# Designing a minibinder against a bacterial DUF7768 domain-containing protein

Target sequence: MKLTVIESPYAGDIKKNIEYAKKCVLDCLRRGEAPYASHLFFTQDGLLDDTVPEQRKQGMEAGFAWGEKGAQRAVYIDRGLSSGMMAGIAEAVERGQKVVFRSIEGRDVAEYECLYRTANWTTCEVEHEEALFV

Starting binder: QEFEEDDDELLKILLKEAKSPSSSPEDIEKFLKALKSIPDGNRPRNKKLYKKVFIILLKKLDKRHKEKQ

Predicted structure:
């Protein structure tokens, strides 16, 4: 079972973004993955307040630390890529963590995946890995 | 050094063009083609520049998808 770190928006229309994030968690579960959504966890009442800049930073840093353990980072694109999501994607790339792009609304993710593969890896390592599994 | 310096200049030019206010989301295919032309052997040296270009292009792609809404 893959540990999957979810990237989806939170700030802005928080209520709609939470409902969207829950759908992303369910999508990971349907795929047989172990999902983690730090913005759903840390923003519960009595924990961190995402509207306070220092607390937002603390939550993001804690989420990055948990994200190190994830087998992959799943970016859900349907509501756009927020600044927090961009930070999480940058962190994943910096650490060499696999990034996948997804939509639960049937949107085309091919351009995102093409950009990711072109910009972040030499194709040589990916091609050798695929050939080994043929 | 000279071999590696030439590849850095290509990445620096790409980064500058991607940051330009005159560049549009439609230019993403142009930038992808340019990135593919850089030799694989430069991956470790140019890792930070590749990441910067990736993040900028990802923002442009997201803007293009929003505009299709």

The site on this DUF7768 domain-containing protein is mostly helical. The target's Met86, Ile89, Val93, Tyr112, Leu115 and Ala119 form a hydrophobic surface with Phe101 from a strand, bordered by charged residues and by loops bearing Leu81, Arg107 and Trp121's neighbor Asn120. The binder meets it with its second and third helices. Below, residues numbered up to 69 are the binder's, and higher numbers are the target's.

All structures and effects on binding here are computed, and none is measured. Each round mutates the best design so far and is compared with it.

## Round 1: isoleucine in place of Phe54, glutamate in place of Gln69

Q: How do these mutations in the third helix and the tail fare?

A: They are predicted to impair binding. Phe54 lies against the target's Ile89, Val93, Leu115, Tyr116 and Ala119, while isoleucine reaches only Leu115. Glu69 trades a hydrogen bond to Arg107 for a salt bridge, which probably cannot repay the lost packing.

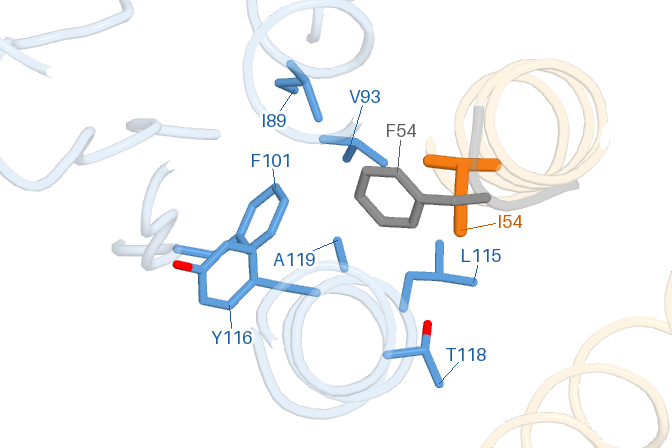
Isoleucine in place of Phe54 near Ile89, Val93 and Leu115, with the old side chain gray, the new one orange and target residues blue. These views use one predicted model apiece and draw its polar contacts as dashes; the description keeps to bonds found in a majority of the models.

## Round 2: alanine in place of Leu32, isoleucine in place of Leu58

Q: What comes of changing a leucine in each contacting helix?

A: The design ranks lower, with no reliable placement on the target. Leu32 covers Leu115 and Thr118, and Leu58 nestles among Leu81, Met86, Ile89, Phe101, Tyr112 and Leu115. Alanine is shorter and isoleucine branches nearer the backbone, so either could spoil the fit.

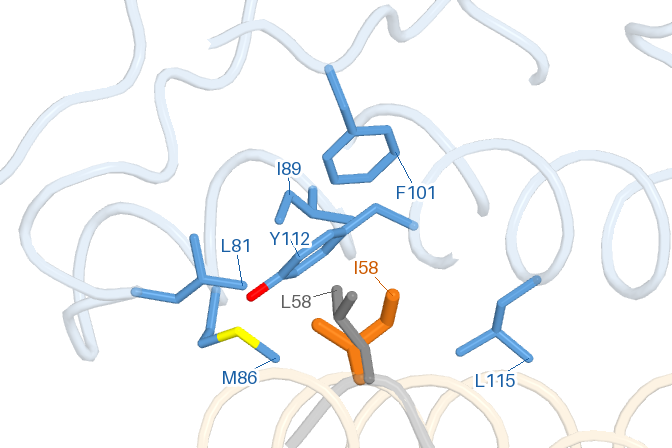
Isoleucine in place of Leu58, with the target's Leu81, Met86, Ile89 and Phe101.

## Round 3: asparagine in place of Asp40, glutamate in place of His65

Q: What does moving a negative charge do?

A: It is predicted to be harmless but no improvement, so it is not kept. Asn40 gains contact with the target's Trp121. Glu65 rests on Tyr112 as histidine does, but near the like-charged Glu111. The effects may cancel.

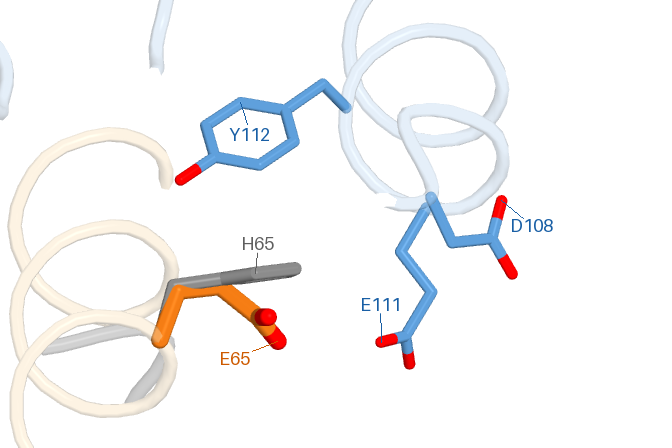
Glutamate in place of His65, with the target's Asp108, Glu111 and Tyr112.

## Round 4: serine in place of Asp40, histidine in place of Tyr50, isoleucine in place of Lys59, glutamine in place of Arg64

Q: How does this set compare?

A: It is computed to be unfavorable, and its position on the target is uncertain. Asp40 and Lys59 have little contact to lose. Tyr50 leans on Ala119 and Arg64 forms a salt bridge with Glu111, which neutral glutamine cannot do, making these the likelier causes.

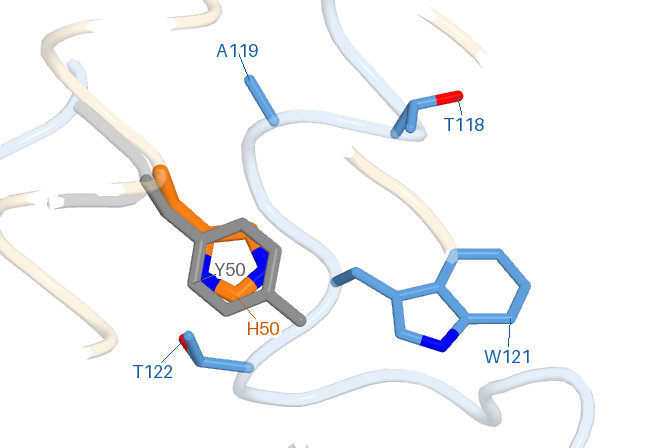
Histidine in place of Tyr50, with the target's Thr118, Ala119 and Trp121.

## Round 5: tyrosine in place of Phe54, tyrosine in place of Lys68

Q: What happens with two new tyrosines in the third helix?

A: The binder is much less likely to bind, by the model, and finds no dependable arrangement. Lys68 has no lasting target contact, so suspicion falls on position 54, where a polar hydroxyl would enter largely hydrophobic surroundings.

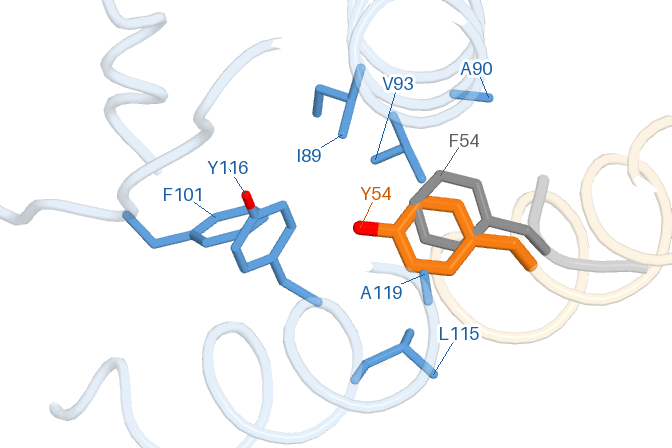
Tyrosine in place of Phe54, with the target's Ile89, Val93 and Tyr116.

## Round 6: asparagine in place of Arg43, glutamine in place of Phe54

Q: How does the interface take two amides?

A: They are predicted to be very harmful, leaving no trustworthy complex. Arg43, in a binder loop, lies against the target's Trp121, which shorter asparagine may miss. Glutamine lacks the broad nonpolar face of Phe54.

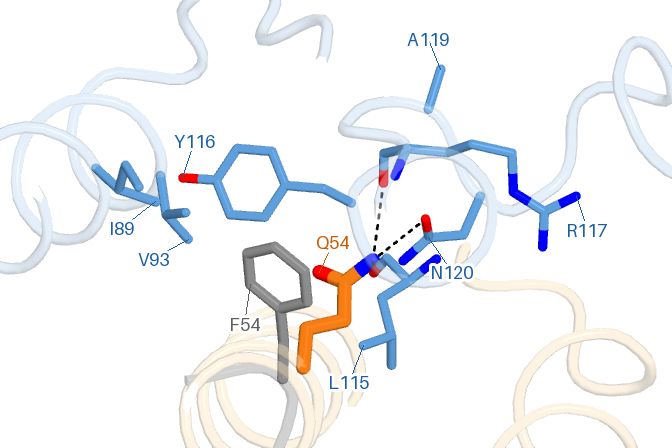
Glutamine in place of Phe54, with the target's Ile89, Val93 and Leu115.

## Round 7: valine in place of Pro39, isoleucine in place of Tyr50

Q: What do two branched side chains do?

A: The pair is computed to be favorable and is carried forward. Val39, in the second helix, reaches the target's Trp121, where proline makes no steady contact. Ile50 keeps tyrosine's contact with Ala119, though Leu32 leaves Thr118. New packing or a steadier helix without proline could explain the gain.

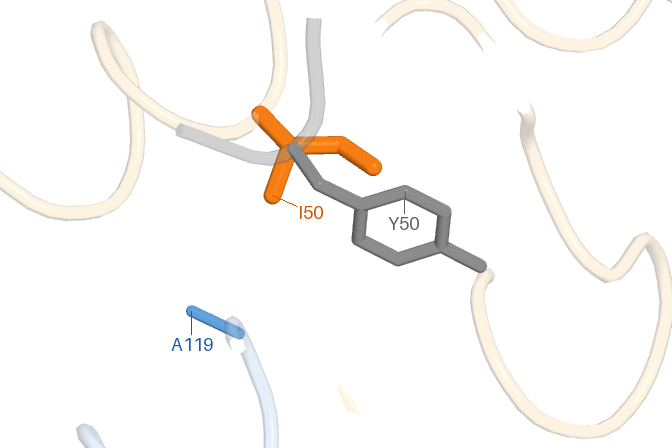
Isoleucine in place of Tyr50, with the target's Ala119.

## Round 8: histidine in place of Lys51, isoleucine in place of Leu57, arginine in place of His65, methionine in place of Lys66

Q: What follows from these changes along the third helix?

A: The design ranks higher and becomes the best design so far. His51 gives up a salt bridge with Glu94 and touches Val93, while Ile57 stays on Leu115. His65 rests on Arg107 at this stage; arginine instead hydrogen-bonds to Tyr112 and the backbone of Ile77, despite Arg107's like charge nearby. Met66 extends lysine's contact with Gly80 to Arg79. A closer grip on these target loops is a plausible cause, though no mutation is tested alone.

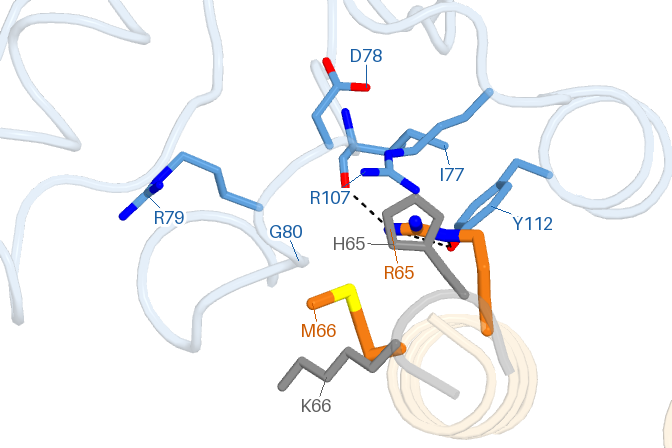
Arginine in place of His65 and methionine in place of Lys66, with the target's Ile77, Arg79, Gly80 and Tyr112.

## Round 9: isoleucine in place of Leu32, glutamine in place of Ile55, arginine in place of Leu61, alanine in place of Met66

Q: How does the design respond at these nonpolar positions?

A: Binding is predicted to be severely impaired, and the model cannot settle on a placement. Ile55 covers Met86 and Ala90, and Leu61 lies on Glu111 and Tyr112, so polar replacements may be costly to bury. Leu32's contact with Leu115 and Met66's with Arg79 and Gly80 are also at risk.

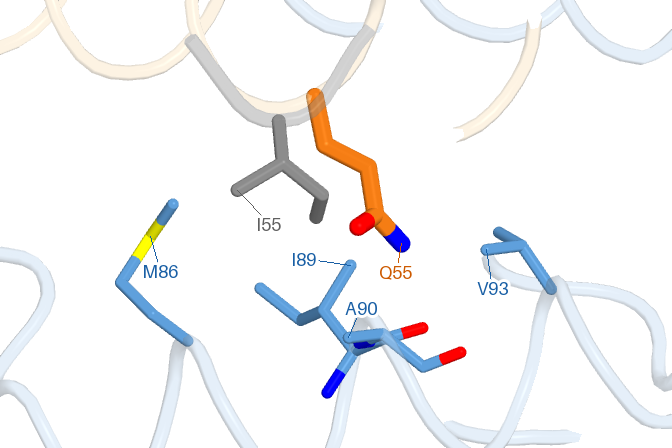
Glutamine in place of Ile55, laid onto the earlier design's pose, with the target's Met86 and Ala90.

## Round 10: leucine in place of Arg43, methionine in place of His51

Q: What is the effect of making these positions hydrophobic?

A: The result ranks lower. Met51 adds Ala90 and Glu94 to histidine's contact with Val93, but Leu43 loses Trp121. Ile55 also leaves Met86 and Leu58 leaves Phe101, suggesting looser central packing.

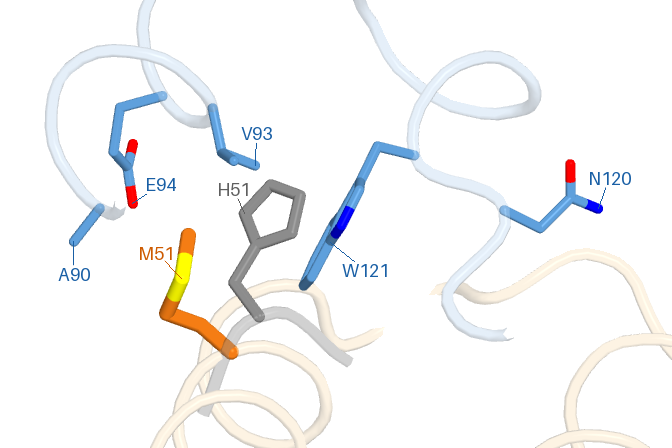
Methionine in place of His51, with the target's Ala90, Val93 and Glu94.

## Round 11: methionine in place of Phe54, methionine in place of Ile57, tyrosine in place of Asp62, aspartate in place of Gln69

Q: Where does this combination land?

A: It is computed to be highly unfavorable, with no convincing complex. Flexible methionines may not match the packing of Phe54 and Ile57 around Leu115. Asp62 hydrogen-bonds to Tyr112 and the backbone of Leu81, an arrangement bulky tyrosine is unlikely to keep. Gln69's hydrogen bond to Arg107 is also at stake.

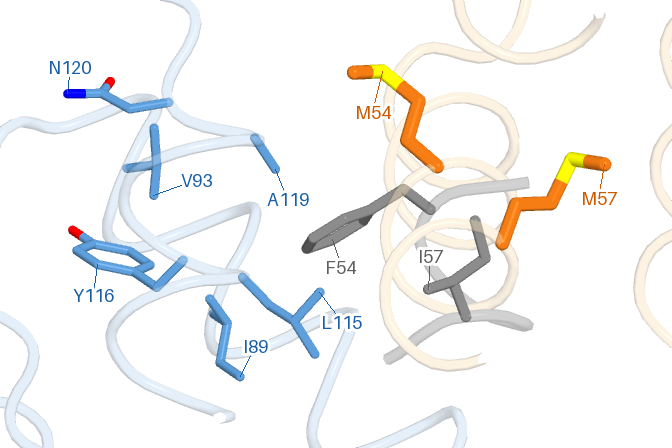
Methionine in place of both Phe54 and Ile57, with the target's Val93, Leu115 and Tyr116.

## Round 12: isoleucine in place of Asp62, phenylalanine in place of Arg65

Q: How do nonpolar side chains fare beside the target's loops?

A: This variant is far less likely to bind, by the model, and its placement is unresolved. Neither new side chain can make the hydrogen bonds that Asp62 and Arg65 form with Tyr112 and the backbone of Leu81 and Ile77, a probable reason.

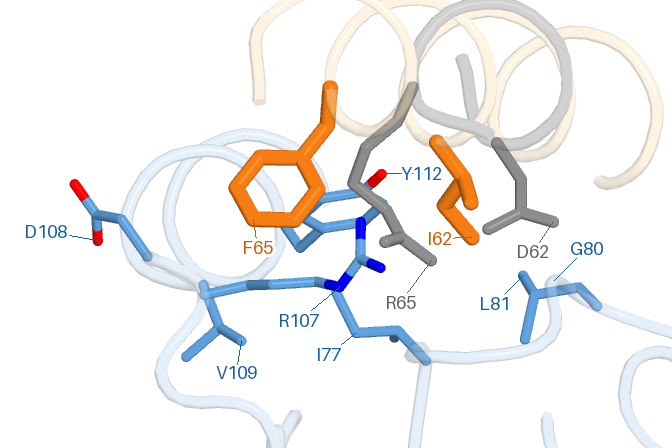
Isoleucine in place of Asp62 and phenylalanine in place of Arg65, with the target's Ile77, Leu81 and Tyr112.

## Round 13: alanine in place of Leu35, tyrosine in place of Arg65

Q: What comes of one smaller residue and one new ring?

A: The design ranks far lower. Ala35 loses leucine's contacts with Thr118 and Ala119. Tyr65 lies against Arg107 and Tyr112 and hydrogen-bonds to the backbone of Asp108, but forfeits arginine's bonds to Ile77 and Tyr112. Both losses may contribute.

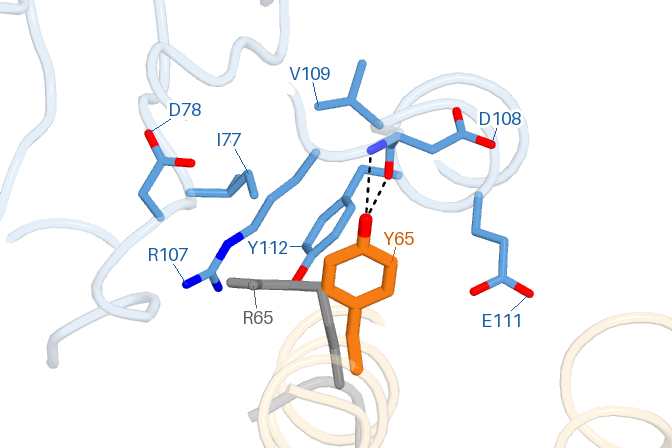
Tyrosine in place of Arg65, with the target's Ile77, Arg107, Asp108 and Tyr112.

## Round 14: threonine in place of Leu35, lysine in place of His51, tyrosine in place of Met66, arginine in place of Gln69

Q: What do these scattered mutations add up to?

A: Together they are predicted to be very harmful, and no reliable complex emerges. Threonine offers Thr118 and Ala119 less nonpolar surface, and Arg69 could repel the target's Arg107. The roles of restored Lys51 and of Tyr66 are unclear.

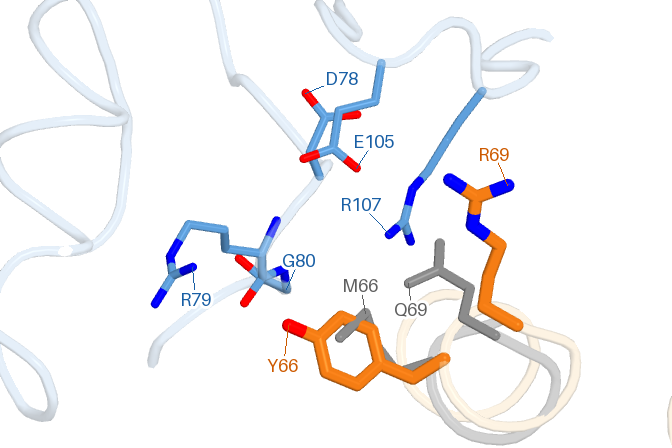
Tyrosine in place of Met66 and arginine in place of Gln69, with the target's Arg79, Gly80 and Arg107.

## Round 15: asparagine in place of Ser22, phenylalanine in place of Leu35

Q: How do these mutations in a loop and the second helix fare?

A: They are predicted to improve binding, giving a new best design so far. Phe35 keeps leucine's contacts with Thr118 and Ala119 and adds Leu115, while Val39 gains Thr118. Position 22 has no steady target contact either way, so the larger ring is the likelier cause.

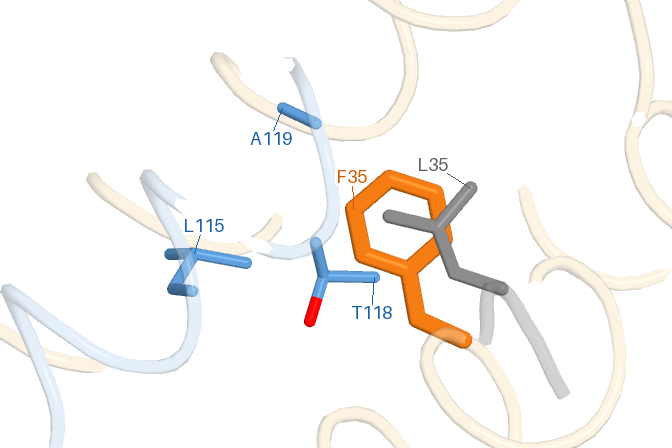
Phenylalanine in place of Leu35, with the target's Leu115, Thr118 and Ala119.

## Round 16: glutamate in place of Arg43, arginine in place of His51

Q: What does rearranging these charges do?

A: It is computed to be unfavorable. Arg51 keeps Val93 and reaches Glu94, but without a salt bridge. Glu43 loses the target's Trp121, as does Val39, and uncovering that ring probably matters.

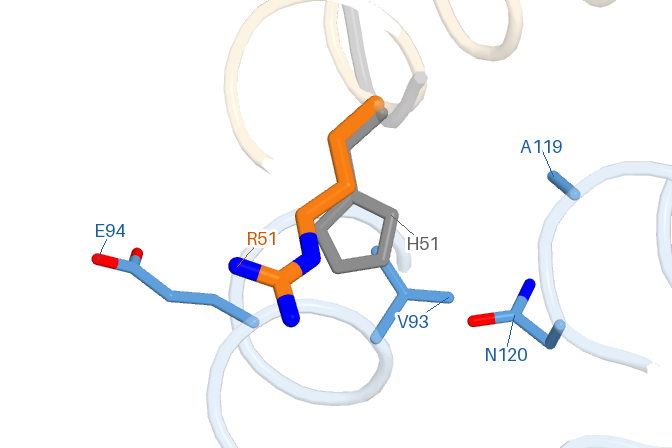
Arginine in place of His51, with the target's Val93 and Glu94.

## Round 17: valine in place of Phe35, asparagine in place of Asp62

Q: What happens with a smaller side chain and one less charge?

A: The design ranks much lower. Val35 retains Thr118 but loses Leu115 and Ala119. Asn62 keeps the hydrogen bond to Leu81's backbone and loses the one to Tyr112. Ile55 and Leu58 also shed contacts, so the cost seems widely spread.

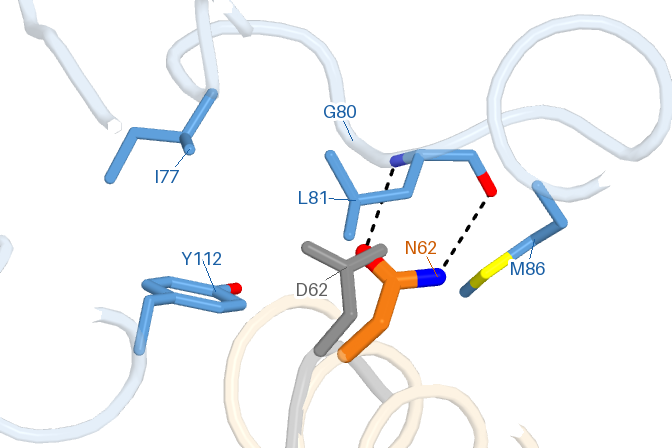
Asparagine in place of Asp62, with the target's Gly80, Leu81 and Tyr112.

## The final design and what the target wants

The best design overall carries the mutations of rounds 7, 8 and 15. It ranks far above the start, and its interface is predicted with confidence.

Final binder: QEFEEDDDELLKILLKEAKSPNSSPEDIEKFLKAFKSIVDGNRPRNKKLIHKVFIIILKKLDKRRMEKQ

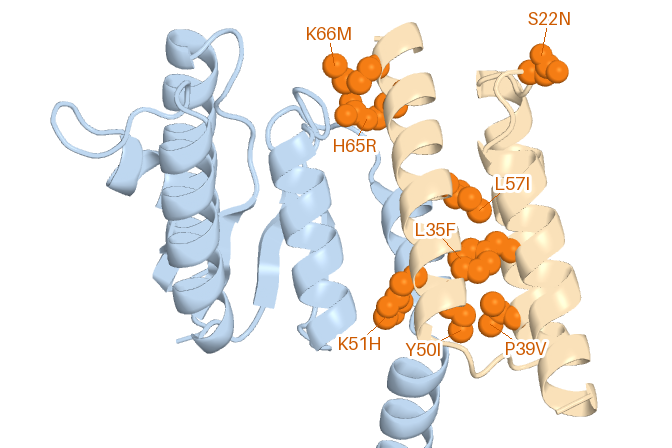
The final complex, with the target pale blue, the binder pale orange and side chains that differ from the start as orange spheres.

The predictions favor a hydrophobic center, with the binder's Phe54 and Leu58 filling the surface around the target's Ile89 and Leu115, flanked by nonpolar residues at 32, 55, 57 and 61. They also favor a large nonpolar side chain at 35, and Val39 and Arg43 against Trp121. At the other end they favor hydrogen bonding, with Asp62 and Arg65 engaging Tyr112 and the target's loop backbone.

Every design that replaces Phe54, Arg43 or Asp62, shrinks position 35, or makes Arg65 aromatic ranks lower, so the predictions advise against these changes. Because mutations always come in groups, each preference remains an inference.